This site on a recombinase family protein asks a binder to cover greasy side chains while satisfying the polar groups mixed in among them. Leucines, a valine and a tryptophan share a mostly helical surface with histidines, aspartates and a loop asparagine, which are costly to bury without partners.

Target sequence: MTEQVHGYMRAYPGTPDDEIEADQERMRAWAVGRGWELVEVHEETAEGSLAALDELVEALGRTGARSVLVPSFQHLGTNLVLQAHLVDHLLWTRGAEVHSVGAPR

Starting minibinder, 86 residues: SPKVEKWAEDAARGYRLVKEGKDDEGYQILYDAILDAAKTNEEVAESIREFISAIVIKGLDYAEEWLKKNKGKNRFLKRAYELVAQ

Predicted complex (target, then binder):
Amino acid sequence: MTEQVHGYMRAYPGTPDDEIEADQERMRAWAVGRGWELVEVHEETAEGSLAALDELVEALGRTGARSVLVPSFQHLGTNLVLQAHLVDHLLWTRGAEVHSVGAPR
Amino acid sequence: SPKVEKWAEDAARGYRLVKEGKDDEGYQILYDAILDAAKTNEEVAESIREFISAIVIKGLDYAEEWLKKNKGKNRFLKRAYELVAQ
């Protein structure tokens, strides 16, 4: 069985389509490079909402996946405390580690 | 318990700061309270973890209702709800 992983990203209104597509492809390529299957990418489409994060938590429970990919940690929020909390939330609730597939930051 | 009172005050203060649009300050207080509570009272630390997640993921109205529904579980939650609801 290939390791299954989920992606999480922001795709707010006004984000260029090529930027969204590049982030999606970066996550896919990162997964392929490790022999992992990227089964779903959960996209936030409204600022101030974490509905897609909520959906991600439910999906992780269904698949048992232990990894989440993000284009960068800023997709969890620009606030560093919020980023840390959400990384901890995913680990604590689902045993899932977050991987940034973009430049280190 | 004076520690439970302090943690509940911190949680309510963090909630109010987020409600006032001072999200960064509010998240910092809530997160620090988790770390402090985890040193001596894991039940309270978990309660604060659930509270901040409710605020961040589902919103302030949901988080207040979550406190109301869960206030009977421990003295921290009961006190946090009292402070938030006033």
């Amino acid at each position: 069985m290939t390791e299954q992983v989920h992606g999480y990203m922001r795709a707010y209104p006004g984000t260029p389509d090529d930027e969204i597509e590049a982030d999606q492809e970066r996550m896919r390529a990162w997964a392929v490079g490790r022999g992992w299957e990227l089964v779903e990418v959960h996209e936030e489409t409204a600022e101030g909402s974490l509905a897609a994060l909520d959906e991600l938590v439910e999906a992780l429970g269904r698949t048992g996946a232990r990894s989440v990919l993000v284009p960068s940690f800023q997709h969890l929020g620009t606030n560093l405390v919020l980023q840390a909390h959400l990384v901890d939330h995913l680990l604590w609730t689902r045993g899932a580690e977050v991987h940034s597939v973009g430049a280190p930051r | 318990s004076p520690k439970v009172e302090k943690w509940a005050e911190d949680a309510a203060r963090g909630y109010r700061l987020v409600k006032e649009g001072k999200d960064d300050e509010g998240y910092q207080i809530l997160y620090d309270a988790i770390l402090d509570a985890a040193k001596t009272n894991e039940e309270v630390a978990e309660s604060i973890r659930e509270f901040i997640s409710a605020i961040v993921i589902k919103g302030l109205d949901y988080a207040e209702e979550w406190l109301k529904k869960n206030k009977g579980k421990n003295r921290f939650l009961k006190r946090a709800y009292e402070l938030v609801a006033q």

From the binder's helix 2, D24 hydrogen bonds to target N79, while Y27 and Y31 rest against target L82 and V81, respectively. From helix 3, E46 meets target W92, I52 meets H85, and V56 meets L82. Binder S53 hydrogen bonds to target H85 and H89, I57 nestles among target L53, D54, L86 and H89, and K58 forms a salt bridge with target D54.

All structures and outcomes here are computed predictions, not laboratory measurements. Each design makes substitutions in the best binder so far, called the baseline, and is compared with it.

## Design 1: positions 24, 27 and 52

With D to N at position 24, Y to I at 27 and I to T at 52, the design is predicted to bind worse. The old residues met target N79, L82 and H85, and their replacements cannot be placed reliably. Smaller side chains at 27 and 52 may cover less surface.

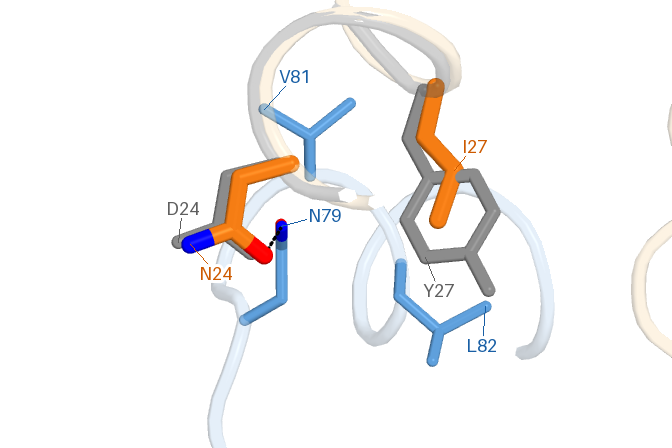
Y to I at 27 and D to N at 24 near target N79, V81 and L82, with old side chains gray, new ones orange and target residues blue. Only one of the repeated predictions is pictured each time, with dashes for its possible hydrogen bonds; a bond that most other predictions lack is treated as absent in the text.

## Design 2: positions 24, 31 and 56

Combining D to T at position 24, Y to W at 31 and V to Y at 56 makes predicted binding much worse. No dependable arrangement emerges. Larger rings may crowd target V81 and L82, and threonine may not reach N79.

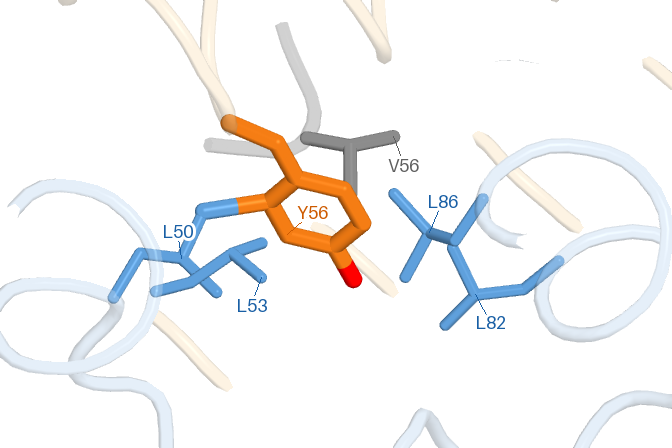
V to Y at 56 with target L50, L53, L82 and L86.

## Design 3: position 53

S to Y at position 53 gives a design predicted to bind much worse. Serine hydrogen bonded to target H85 and H89, whereas tyrosine leaves the docking uncertain. Its hydroxyl sits beyond a bulky ring, probably too far out to serve those histidines.

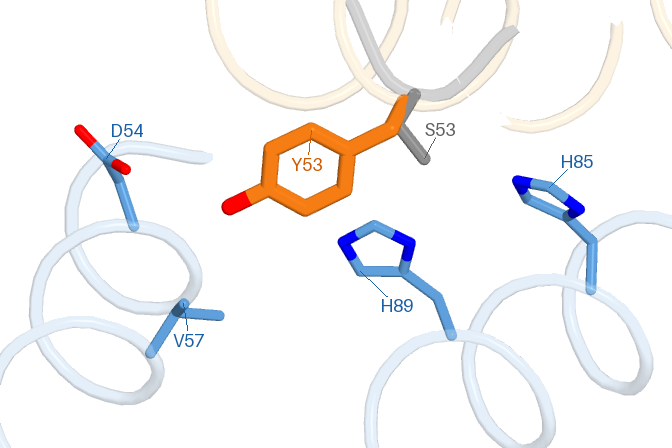
S to Y at 53 with target D54, V57, H85 and H89.

## Design 4: positions 27, 42 and 46

This design carries Y to P at position 27, E to K at 42 and E to H at 46, and is predicted to bind far worse. Binder Y27 lay against target L82, and E46 against W92, which E42 only grazed. The new contacts are unresolved, though proline could distort helix 2 because it lacks a backbone hydrogen bond donor.

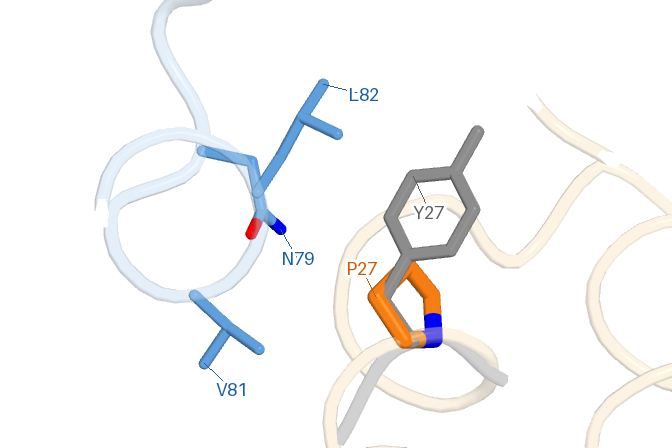
Y to P at 27, overlaid on the earlier pose, with target N79, V81 and L82.

## Design 5: positions 31, 49 and 56

Y to D at position 31, R to K at 49 and V to D at 56 yield much worse predicted binding. The fit becomes uncertain. Binder R49 only brushed target H85 and W92, but Y31 and V56 covered target V81 and L82, where aspartates would probably shed water without finding polar partners.

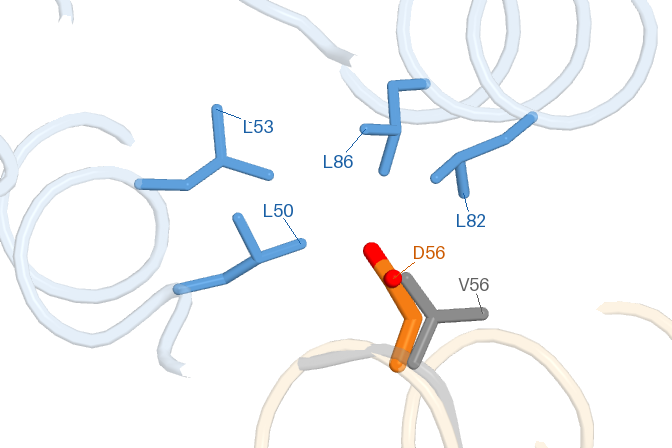
V to D at 56, overlaid on the earlier pose, with target L50, L53, L82 and L86.

## Design 6: positions 24, 28 and 46

After D to L at position 24, Q to E at 28 and E to K at 46, the binder is predicted to bind far worse. It has no clear placement. Leucine's side chain cannot keep the hydrogen bond to target N79, but the charge changes beside target V81 and W92 may also contribute.

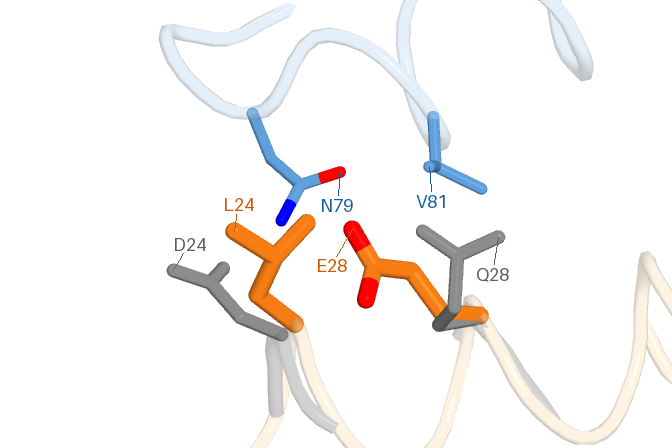
D to L at 24 and Q to E at 28, overlaid on the earlier pose, with target N79 and V81.

## Design 7: positions 26, 64 and 78

With G to A at position 26, E to L at 64 and K to R at 78, the design is predicted to bind better, and all three enter the baseline. These positions, in helices 2, 4 and 5, make no lasting target contact before or after, so contacts do not explain the gain. Alanine favors helices more than glycine does and might steady helix 2, but its effect is not isolated.

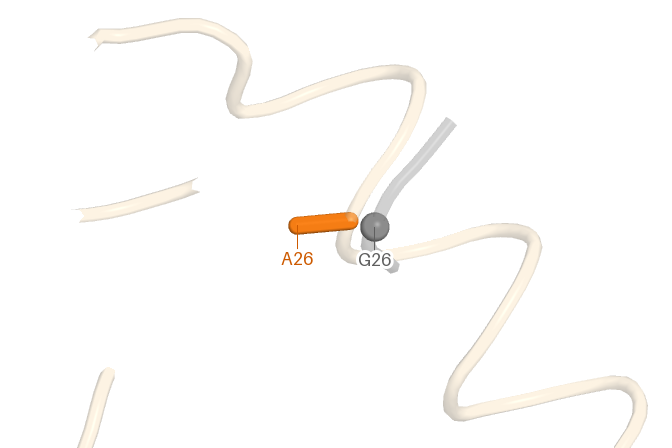
G to A at 26, with no target residue close enough to draw.

## Design 8: positions 31, 49 and 57

Y to R at position 31, R to L at 49 and I to L at 57 produce a design predicted to bind much worse. Its geometry is unreliable. Arginine brings charge to where tyrosine covered target V81, and leucine's different branching may not suit the space isoleucine filled among target L53, D54, L86 and H89.

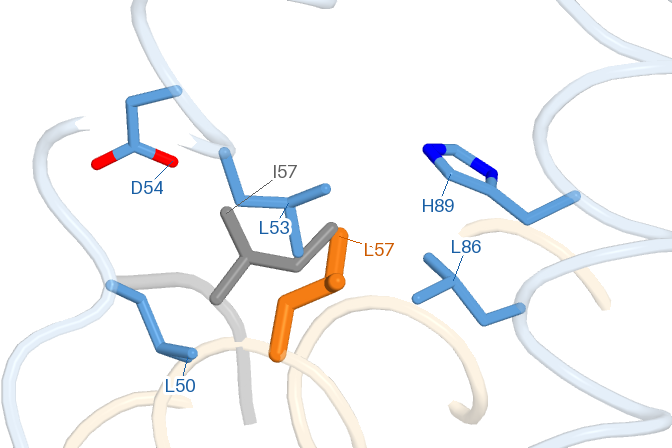
I to L at 57 with target L50, L53, D54, L86 and H89.

## Design 9: positions 27, 49 and 52

The substitutions are Y to R at position 27, R to F at 49 and I to F at 52, and predicted binding is far worse. In the baseline, Y27 covers target V81 and L82, R49 skims H85 and W92, and I52 leans on H85. Without a trustworthy new arrangement, the loss cannot be assigned to any one substitution.

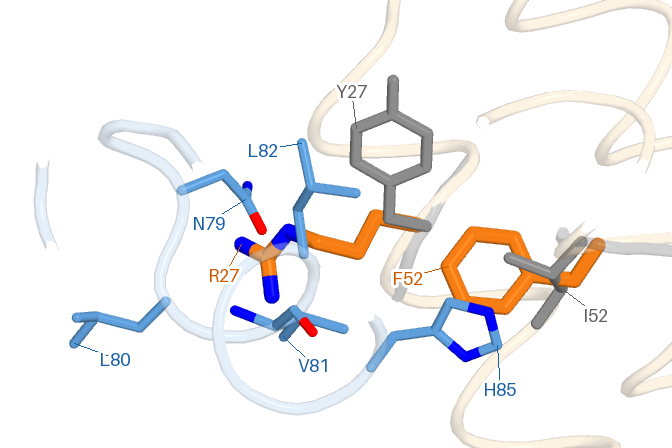
Y to R at 27 and I to F at 52, overlaid on the earlier pose, with target N79, V81, L82 and H85.

## Design 10: position 24

With only D to N at position 24, the design is predicted to bind much worse. Aspartate hydrogen bonded to target N79, and the asparagine variant has no settled position. The two are similar in size, which suggests that the charged carboxylate matters. Design 1 included this substitution and lost less, but with other substitutions and a different baseline.

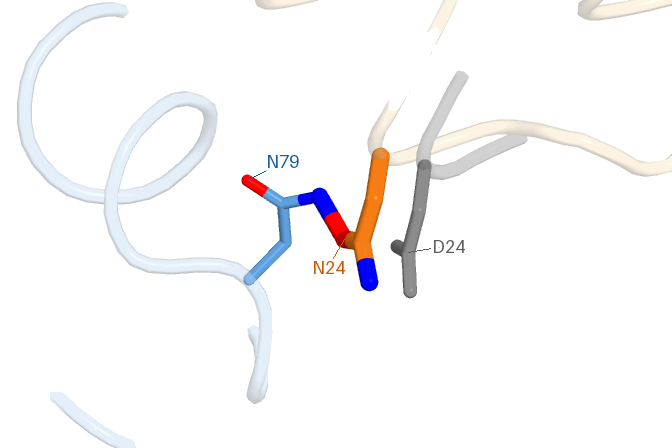
D to N at 24 beside target N79.

## Design 11: position 52

With only I to F at position 52, the design is predicted to bind much better and becomes the baseline. Phenylalanine meets target H85 as isoleucine did, and binder R49 now settles against target W92. A flat ring may match the histidine's face more closely than a branched chain does. Design 9's loss therefore probably involved its substitutions at 27 or 49.

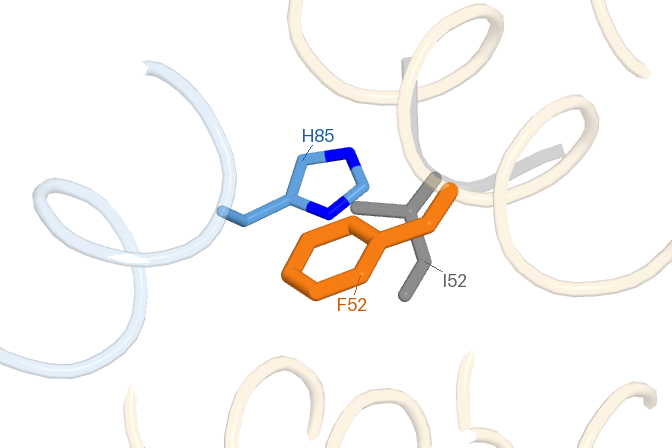
I to F at 52 beside target H85.

## Design 12: positions 49, 50 and 53

R to E at position 49, E to K at 50 and S to T at 53 make predicted binding far worse. Binder E49 keeps the contact with target W92, adds H85 and H89, and hydrogen bonds to H89, while position 50 still has no stable contact. Binder T53 retains hydrogen bonds to both histidines but loses the backbone hydrogen bond with H85, and I57 loses target L86 and H89. The additions may come at the expense of helix 3's close fit.

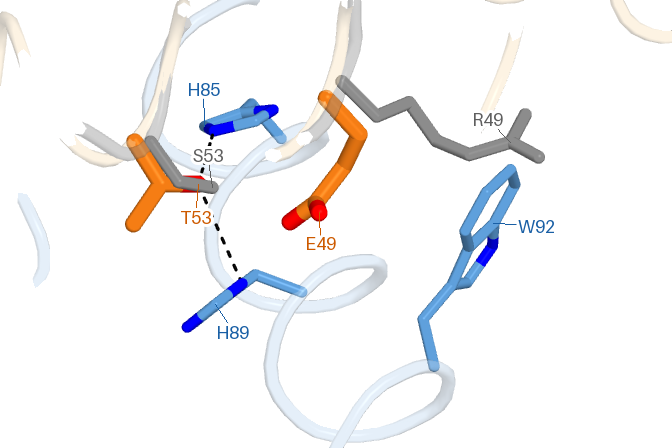
S to T at 53 and R to E at 49 with target H85, H89 and W92.

## Design 13: positions 24, 31 and 52

A design with D to R at position 24, Y to F at 31 and F to H at 52 is predicted to bind much worse. Its contacts cannot be read reliably. Reversing the charge beside target N79, removing a hydroxyl near V81 and A84, or setting a more polar ring against H85 could each contribute.

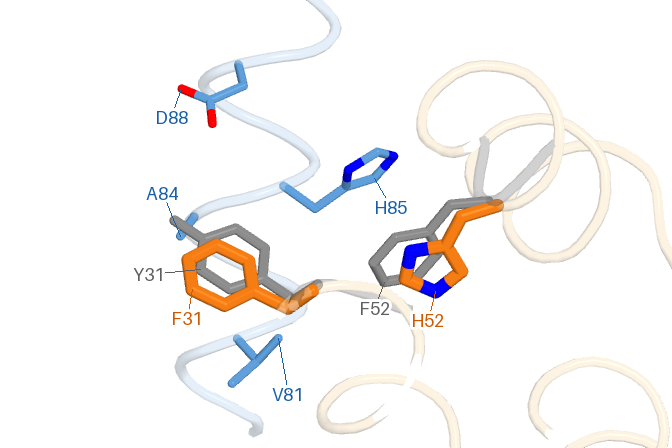
Y to F at 31 and F to H at 52, overlaid on the earlier pose, with target V81, A84, H85 and D88.

## Design 14: position 27

Y to T at position 27 leaves the binder predicted to bind far worse. The baseline tyrosine spans target N79, V81 and L82, while the threonine variant has no convincing placement. Threonine is probably too short to cover that patch, and is also less suited to a helix.

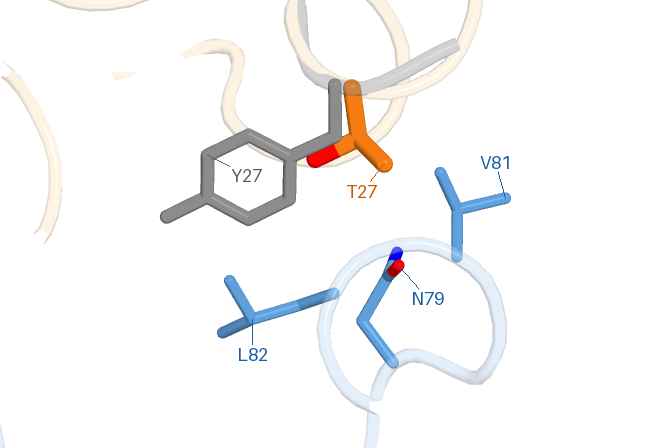
Y to T at 27, overlaid on the earlier pose, with target N79, V81 and L82.

## Design 15: position 49

For R to F at position 49, the prediction is much worse binding. Arginine lay against target W92, and phenylalanine reaches H85, D88 and H89 as well. However, binder S53 loses its backbone hydrogen bond with H85 and its snug contact with H89. As in design 12, broader contact at 49 appears to disturb the fit farther along the helix.

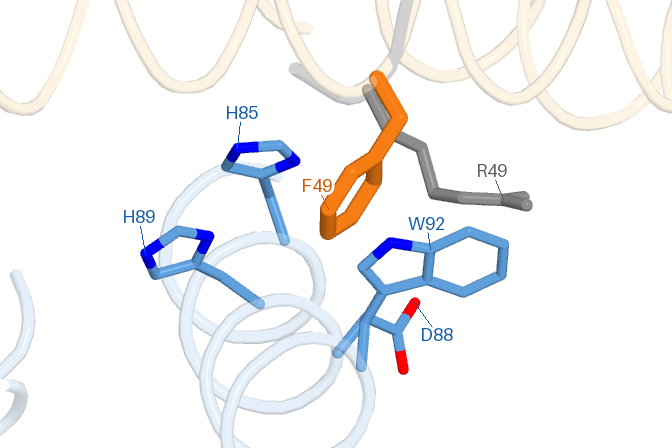
R to F at 49 with target H85, D88, H89 and W92.

## Design 16: positions 28, 31 and 52

With Q to F at position 28, Y to K at 31 and F to S at 52, the design is predicted to bind much worse. The new interface is undefined. Binder Q28 scarcely reached target V81, so losing the rings that covered target V81, A84 and H85 seems the likelier cause.

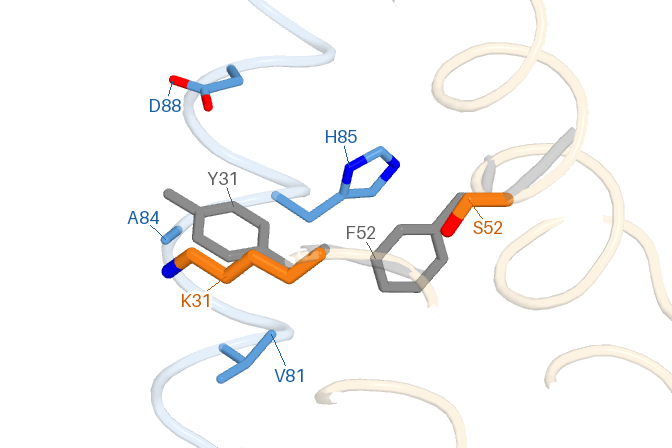
Y to K at 31 and F to S at 52, overlaid on the earlier pose, with target V81, A84, H85 and D88.

## What this target wants

Design 11 is the best overall and is predicted to bind much better than the start, with a confidently modelled interface. It carries G to A at position 26, I to F at 52, E to L at 64 and K to R at 78.

Final sequence: SPKVEKWAEDAARGYRLVKEGKDDEAYQILYDAILDAAKTNEEVAESIREFFSAIVIKGLDYALEWLKKNKGKNRFLRRAYELVAQ

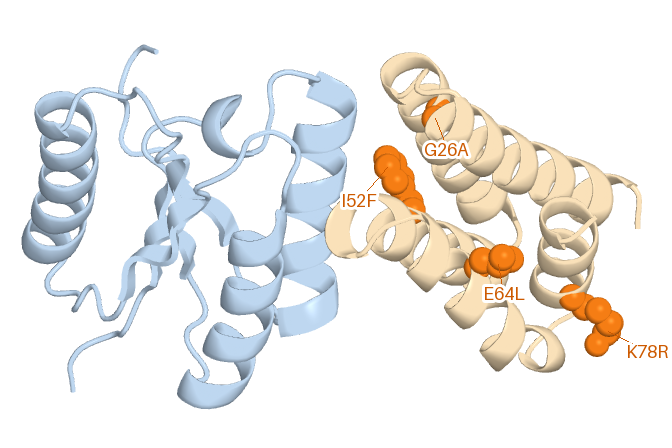
The final complex, with the target pale blue, the binder pale orange and side chains that differ from the start as orange spheres.

On binder helix 2, the predictions favor aspartate at 24 for target N79, and tyrosines at 27 and 31 over the patch around target V81. On helix 3, they favor arginine at 49 against target W92, phenylalanine at 52 against H85, and a small serine at 53 bonding to H85 and H89. Branched hydrophobic residues at 56 and 57 cover the target's leucines, and lysine at 58 pairs with target D54. The evidence is weaker for 31, 56 and 57, which change only alongside other positions, and 58 is untested.

The predictions argue against removing the charge at 24, shrinking 27 or enlarging 53, and probably against placing charges over target V81 and L82. They also disfavor extra contact at 49 when it comes with a looser fit at binder S53 or I57.